# Shaping a minibinder for a bacterial acetyltransferase

The target is N-alpha-acetyltransferase 60 from an Alphaproteobacteria bacterium: MTRTSVRVEPATIASKDLLAALHGEIFTSEEQVWNAGSFANLMAMPGMLAWLAVDIQADEDLPVGLALTRFSGDEGEIMTIGVVPTARRGGVAAGLLGEITDHADRSDAGLFLEVAAENDPAIQLYLAHDFTEVGRRKNYYKRRNGDRVDALVLKRNPSGS

The starting binder has 80 residues: MTEAEKLKAKYEQLVKDIEKFLKETPVADKYHRQFKKLKSRFDKRLKEYEAGPSEYKFRTLEYLYGNIDYFYNKLRADNQ

Here is the predicted structure of the unmutated complex.
């Protein structure tokens, strides 16, 4: 695909099974399973917003990505964000981030997240969306082979134009 | 019946209901074109699902079914 048209829409509890299926497709080797019950429980918490990315290229209407964010006061956290393997490199993640950062700005909220220090493509994407490194958590992630990896803490301040 | 067989049966009934409404009710051409697109998308993904089932493909079919159901509700509301 040379270009992907993407629609980002809010997801409701009615989408819990789709969100779980997307999460499993995106994070195929993760130790933590985010099933439909997990999504339902998280989405019931105050300040939680779920986001669905839909590929609309060539009249497809194909769900290809998700994000989950929590906003409390003037701060938001990106708890998960991802794109199915077959739709990567088509601007879907940037579209999700764009909608999330727009929402954060409308709410005058900062954003933060943790990302594996070795995940250079994700880090570059966040830096391009005005996130900066503000901290580091040593040995935060545990890999399947028992190795531990640092997390970077990235933060974005609200933007005025 | 499997969940996929149930979904396919629901889809087939929804298509019949929409086809009946479109036959019996004069509506703008845009509704006929929208229905054709929605049906084509579902039929394509159903074929792919049947060729190689997965949870993601099944939930995609549910999503597309919901789009058709939404379309039918809008079709009725707009055209009484």
């Amino acid at each position: 695909m040379t270009r992907t048209s993407v629609r980002v829409e809010p997801a409701t509890i009615a989408s819990k099974d789709l969100l779980a299926a997307l999460h499993g497709e995106i994070f195929t080797s993760e130790e933590q399973v985010w099933n439909a019950g997990s999504f339902a429980n998280l989405m019931a918490m105050p300040g939680m917003l779920a986001w669905l990315a839909v590929d609309i290229q060539a009249d497809e209407d194909l769900p290809v990505g998700l994000a989950l964010t929590r906003f409390s006061g003037d701060e938001g956290e990106i708890m998960t964000i991802g794109v199915v393997p077959t739709a990567r490199r088509g601007g879907v993640a940037a579209g999700l981030l764009g909608e999330i950062t727009d929402h954060a700005d409308r709410s005058d909220a900062g954003l933060f997240l943790e990302v594996a220090a070795e995940n250079d493509p994700a880090i570059q994407l966040y830096l391009a969306h005005d996130f900066t490194e503000v901290g580091r958590r040593k040995n935060y992630y545990k890999r399947r082979n028992g190795d531990r990896v640092d997390a970077l803490v990235l933060k974005r301040n609200p933007s005025g134009s | 019946m499997t969940e996929a067989e149930k979904l396919k049966a629901k889809y087939e009934q929804l298509v019949k209901d929409i086809e009946k409404f479109l036959k019996e009710t004069p509506v703008a051409d845009k509704y006929h074109r929208q229905f054709k697109k929605l049906k084509s998308r579902f039929d394509k993904r159903l074929k792919e699902y049947e060729a190689g089932p997965s949870e993601y493909k099944f939930r995609t079919l549910e999503y597309l079914y919901g789009n058709i159901d939404y379309f039918y509700n809008k079709l009725r509301a707009d055209n009484q």

The site includes an acidic target loop carrying Asp59, Glu60 and Asp61, followed by the nonpolar Leu62 and Pro63. Nearby, a helical stretch presents Leu18, Ala21 and Leu22 between the acidic Asp17 and Glu25. The binder meets this surface with its second and third helices. All structures and binding effects described here come from computational prediction, with none measured.

## Round 1

Changing tyrosine 63 and leucine 64 to methionine, in the binder's third helix, is predicted to weaken binding greatly. Tyr63 hydrogen-bonds to target Arg7 and Glu9 and lies against Leu18, Leu52, Val54 and Pro63. Met63, lacking the ring and hydroxyl, reaches only target Asp61 and Pro63, while Met64 grazes the Asp61 that leucine rests against. Losing tyrosine is the likelier cause, though the replacements are not separated. The starting design remains the current lead.

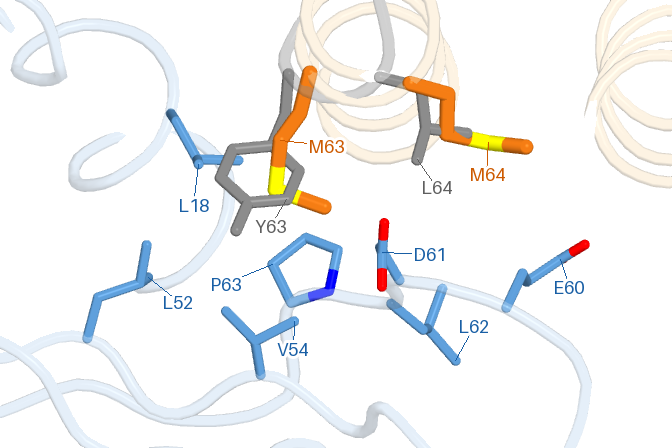
Binder tyrosine 63 and leucine 64 to methionine, with old side chains gray, new ones orange, and target residues including Leu18, Asp61 and Pro63 blue. Dashes in these pictures mark polar contacts in a single prediction; the text follows the consensus of the predictions, so the two can differ.

## Round 2

Predicted affinity falls on changing tyrosine 56 to glutamate in the third helix. Tyr56 lies against target Leu22 and Glu25 and hydrogen-bonds to the backbone of Pro63. Glu56 holds no lasting contact, and the binder docks differently. A carboxylate probably substitutes poorly for a ring beside nonpolar and acidic neighbors. Tyrosine stays.

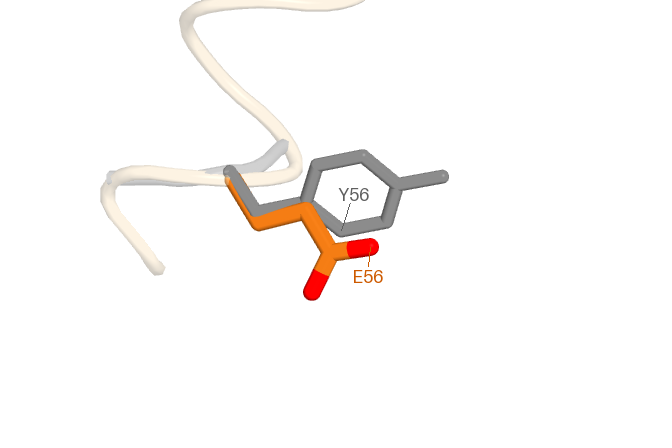
Binder tyrosine 56 to glutamate, with the old binder superimposed on the new pose.

## Round 3

Lysine 37 to isoleucine in the second helix, with glutamate 55 and tyrosine 56 to phenylalanine in the third, is expected to reduce affinity sharply. In the current lead, Lys37 touches target Asp59 and Glu55 brushes target Ala21. The variant cannot be placed reliably, so its contacts are unknown. Removing a positive charge or the Tyr56 hydroxyl could contribute, and all three replacements are dropped.

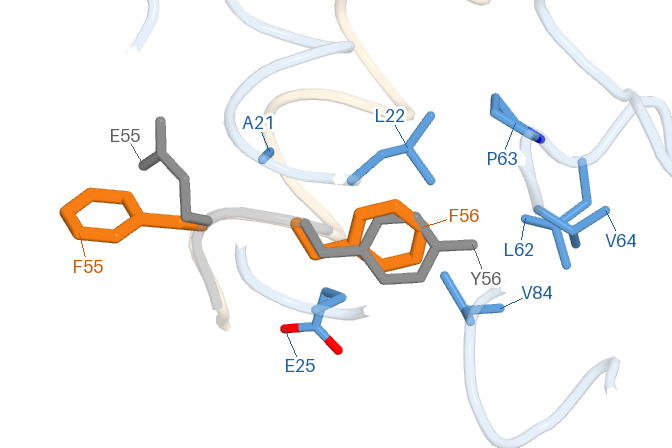
Binder glutamate 55 and tyrosine 56 to phenylalanine, with target Ala21, Leu22, Glu25 and Pro63.

## Round 4

Leucine 64 to alanine, in the third helix, is predicted to strengthen binding. Leu64 presses against target Asp61, whereas Ala64 has no persistent partner. Binder Arg41 gains a hydrogen bond to the target backbone at Glu60, and binder Arg45 trades its Glu60 salt bridge for backbone hydrogen bonds at Glu60 and Asp61. Removing nonpolar bulk may let the acidic loop settle against these arginines. This design becomes the current lead.

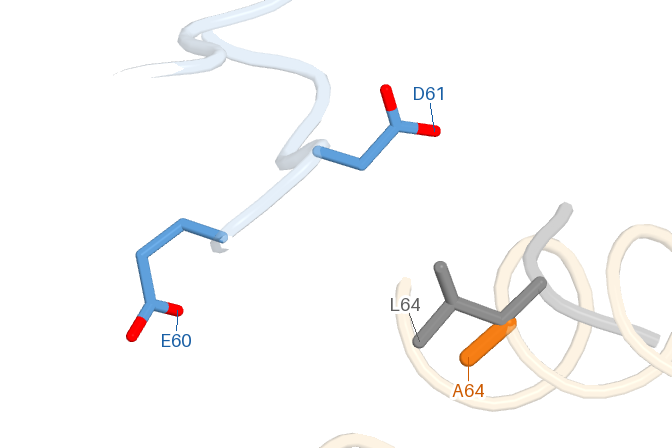
Binder leucine 64 to alanine, beside target Glu60 and Asp61.

## Round 5

With arginine 59 to glutamine and threonine 60 to isoleucine in the third helix, the design is less likely to bind, by the model. Gln59 still touches target Asp17, Leu18 and Ala21 but, being neutral, loses the salt bridge to Asp17. Ile60 covers target Leu62 and Pro63 as threonine does. Binder Arg45 regains its salt bridge but releases target Asp61 and Leu62. Either lost charge or added bulk could be responsible, and neither replacement is kept.

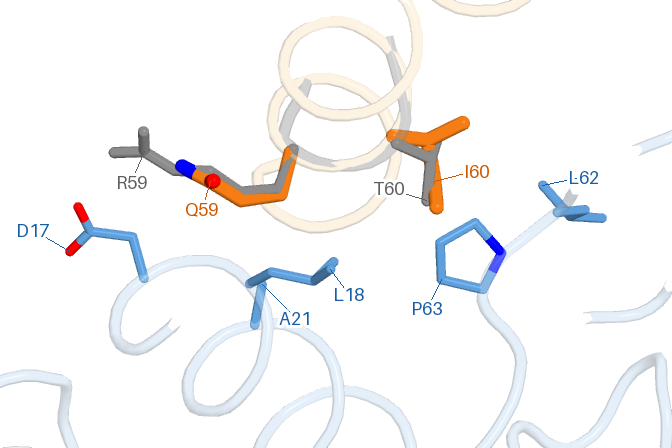
Binder arginine 59 to glutamine and threonine 60 to isoleucine, with target Asp17, Leu18, Ala21, Leu62 and Pro63.

## Round 6

Arginine 45 to leucine in the second helix, with arginine 59 to tyrosine and tyrosine 63 to methionine, is predicted to diminish binding greatly. Leu45 cannot supply arginine's hydrogen bonds to the target loop. Tyr59 touches target Leu18 and Pro63 but forfeits the Asp17 salt bridge, and Met63 loses the hydrogen bond to target Arg7. The binder shifts, plausibly because several polar anchors vanish together. The current lead stands.

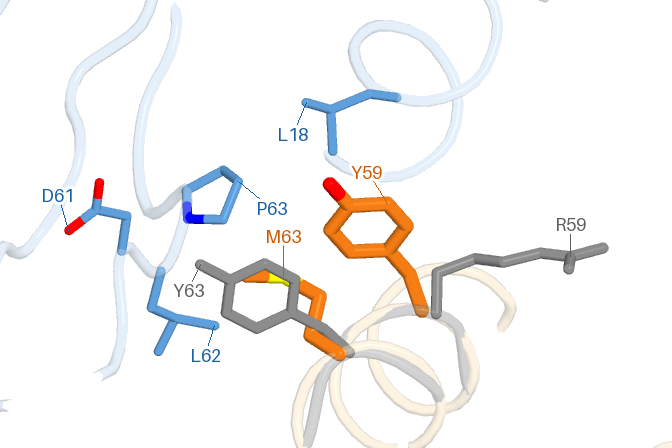
Binder arginine 59 to tyrosine and tyrosine 63 to methionine near target Leu18, Asp61, Leu62 and Pro63, with the old binder overlaid on the new pose.

## Round 7

Lysine 20 to glutamate leaves predicted affinity essentially unchanged. Neither side chain at this first-helix position engages the target, which probably explains why reversing the charge matters so little. Lysine is retained.

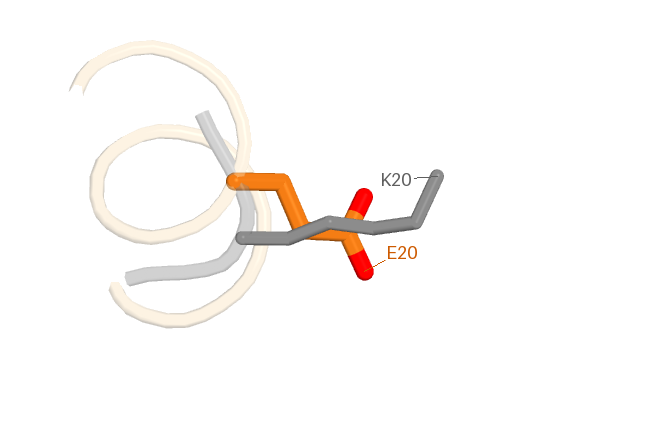
Binder lysine 20 to glutamate, with no target residue near enough to draw.

## Round 8

Predicted affinity holds about level with glutamate 19 to lysine and threonine 60 to valine. Position 19, in the first helix, has no stable target contact either way. Valine resembles threonine in shape and occupies the same patch on target Leu62 and Pro63. Binder Arg45 regains its salt bridge to target Glu60, while backbone hydrogen bonds from Arg41 to target Glu60 and Arg45 to target Asp61 disappear, perhaps an even trade. Neither replacement is adopted.

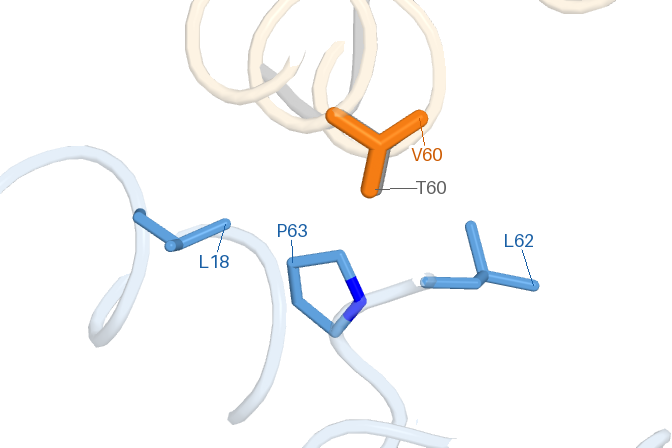
Binder threonine 60 to valine, with target Leu18, Leu62 and Pro63.

## Round 9

Arginine 45 to valine is expected to reduce affinity. From the second helix, Arg45 reaches the target backbone at Glu60 and Asp61 and leans on Leu62. Val45 does neither, and hydrogen bonds from binder Arg41 to target Glu60 and binder Asn67 to target Asp61 also go. This lone replacement suggests that the position needs a long hydrogen-bond donor, so arginine stays.

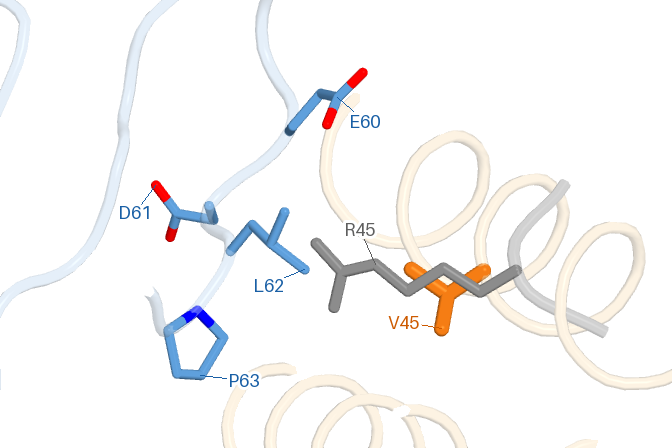
Binder arginine 45 to valine, facing target Glu60, Asp61, Leu62 and Pro63.

## Round 10

Arginine 41 to lysine in the second helix comes with asparagine 67 to valine and asparagine 73 to aspartate in the third, and predicted affinity falls steeply. Lys41 preserves the charge but loses arginine's hold on the target backbone at Asp59 and Glu60. Val67 cannot hydrogen-bond to target Asp61 and meets Leu62 and Pro63 in a different docking arrangement. Binder position 73 stays unengaged. Charge alone may be insufficient at position 41, but the effects cannot be separated. The set is discarded.

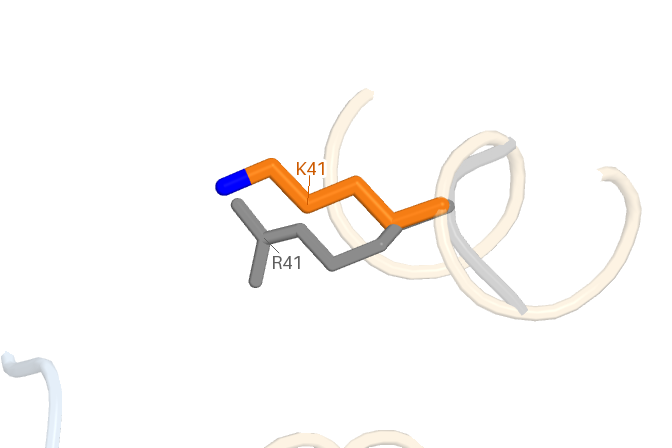
Binder arginine 41 to lysine, with the old binder aligned to the new pose.

## Round 11

Threonine 60 to valine, now alone, is predicted to leave binding much the same. Val60 again rests on target Leu62 and Pro63, and the binder's arginines rearrange as in round 8. The threonine hydroxyl appears dispensable on this nonpolar patch, but the current lead is unchanged.

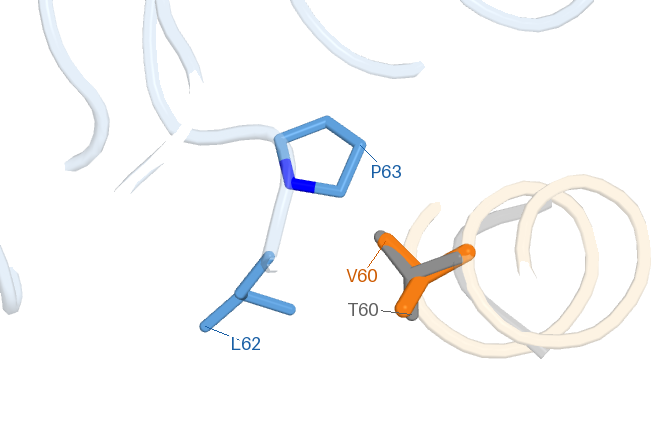
Binder threonine 60 to valine, against target Leu62 and Pro63.

## Round 12

Alanine 51 to lysine, in the second helix, makes the design about equally likely to bind, by the model. Neither residue keeps contact with the target, suggesting that extra positive charge offers little without a partner. Alanine remains.

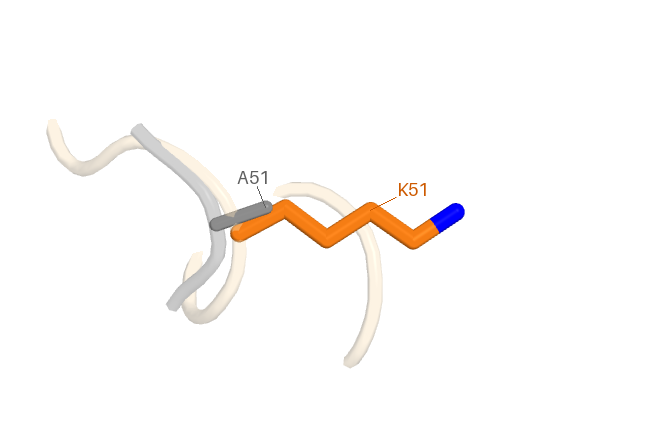
Binder alanine 51 to lysine, with no target residue within drawing range.

## Round 13

Leucine 38 to histidine in the second helix, together with threonine 60 to valine, is predicted to boost binding. Position 38 has no regular target partner before or after, and Val60 stays on target Leu62 and Pro63, with the arginine rearrangement of round 11. Since valine alone makes little difference, His38 seems to matter, by itself or with Val60, although the contacts do not reveal how. Both enter the current lead.

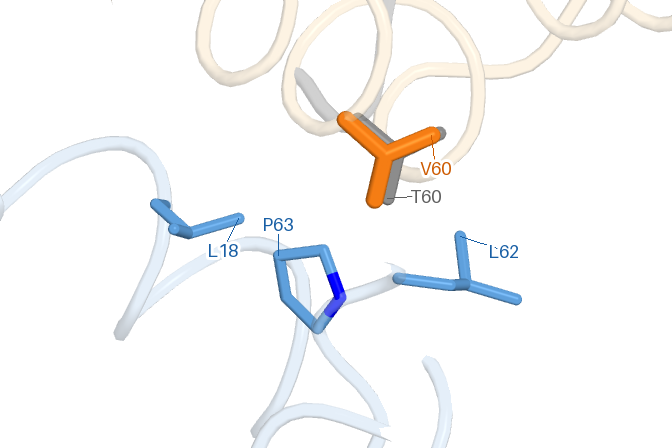
Binder threonine 60 to valine, alongside target Leu18, Leu62 and Pro63.

## Round 14

Tyrosine 11 to asparagine in the first helix, alanine 28 to aspartate in a loop, and lysine 44 to arginine in the second helix are together expected to enhance affinity. Arg44 preserves lysine's salt bridge to target Glu60 and adds a hydrogen bond to the backbone of Asp59, as its broad guanidinium group allows. Binder positions 11 and 28 remain unengaged. Arg44 offers the most visible explanation, but it is not tested alone. All three are carried forward.

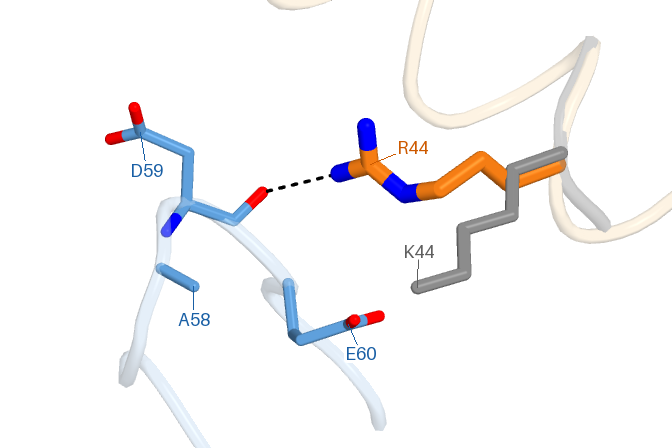
Binder lysine 44 to arginine, beside target Ala58, Asp59 and Glu60.

## Round 15

Arginine 45 to serine with arginine 59 to tyrosine is predicted to weaken binding severely. The short Ser45 gives up target Glu60 and Leu62. Tyr59 still lies against target Asp17, Leu18 and Ala21 but forms no salt bridge, and binder Arg41 loses its own to target Asp59. The likely cost is reduced charge pairing on both sides of the site. Neither replacement is kept.

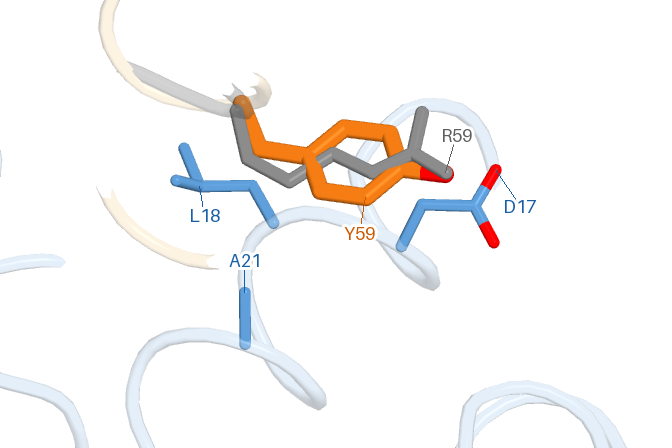
Binder arginine 59 to tyrosine, with target Asp17, Leu18 and Ala21.

## What the target asks of a binder

The best design comes from round 14 and carries Asn11, Asp28, His38, Arg44, Val60 and Ala64. Its interface is modelled with confidence, and its predicted binding is far stronger than that of the starting design.

Final sequence: MTEAEKLKAKNEQLVKDIEKFLKETPVDDKYHRQFKKHKSRFDRRLKEYEAGPSEYKFRVLEYAYGNIDYFYNKLRADNQ

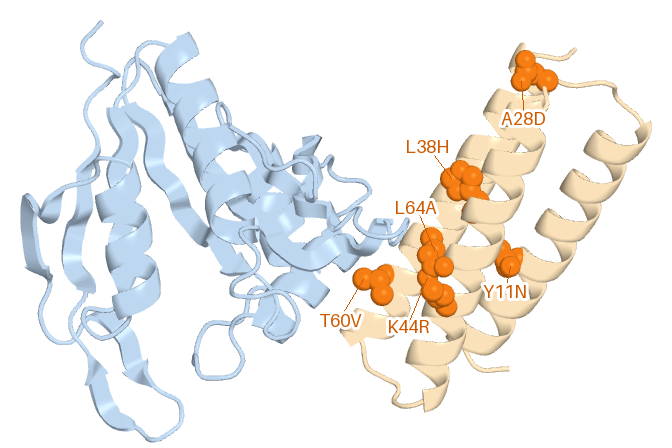
The whole final complex, with the target pale blue, the binder pale orange, and side chains that differ from the start as orange spheres.

The predictions favor a positively charged second helix facing the target's acidic loop. Binder Lys37 pairs with target Asp59, while arginines at 41, 44 and 45 combine salt bridges with hydrogen bonds to the target backbone.

On the third helix, they favor tyrosines at 56 and 63, which cover nonpolar surface and also form hydrogen bonds. Binder Arg59 supplies a charge for target Asp17, and binder Asn67 a hydrogen bond for target Asp61. Position 64 is best small, and position 60 suits a compact side chain, with valine preferred when accompanied by His38.

The models argue against shortening Arg45, placing an acid at 56 or keeping leucine's bulk at 64. Designs lacking Arg41, Arg59, Tyr63 or Asn67 also fare worse, though those losses are tested only alongside other replacements. Charge changes away from the interface, as at binder positions 19, 20 and 51, have little predicted effect.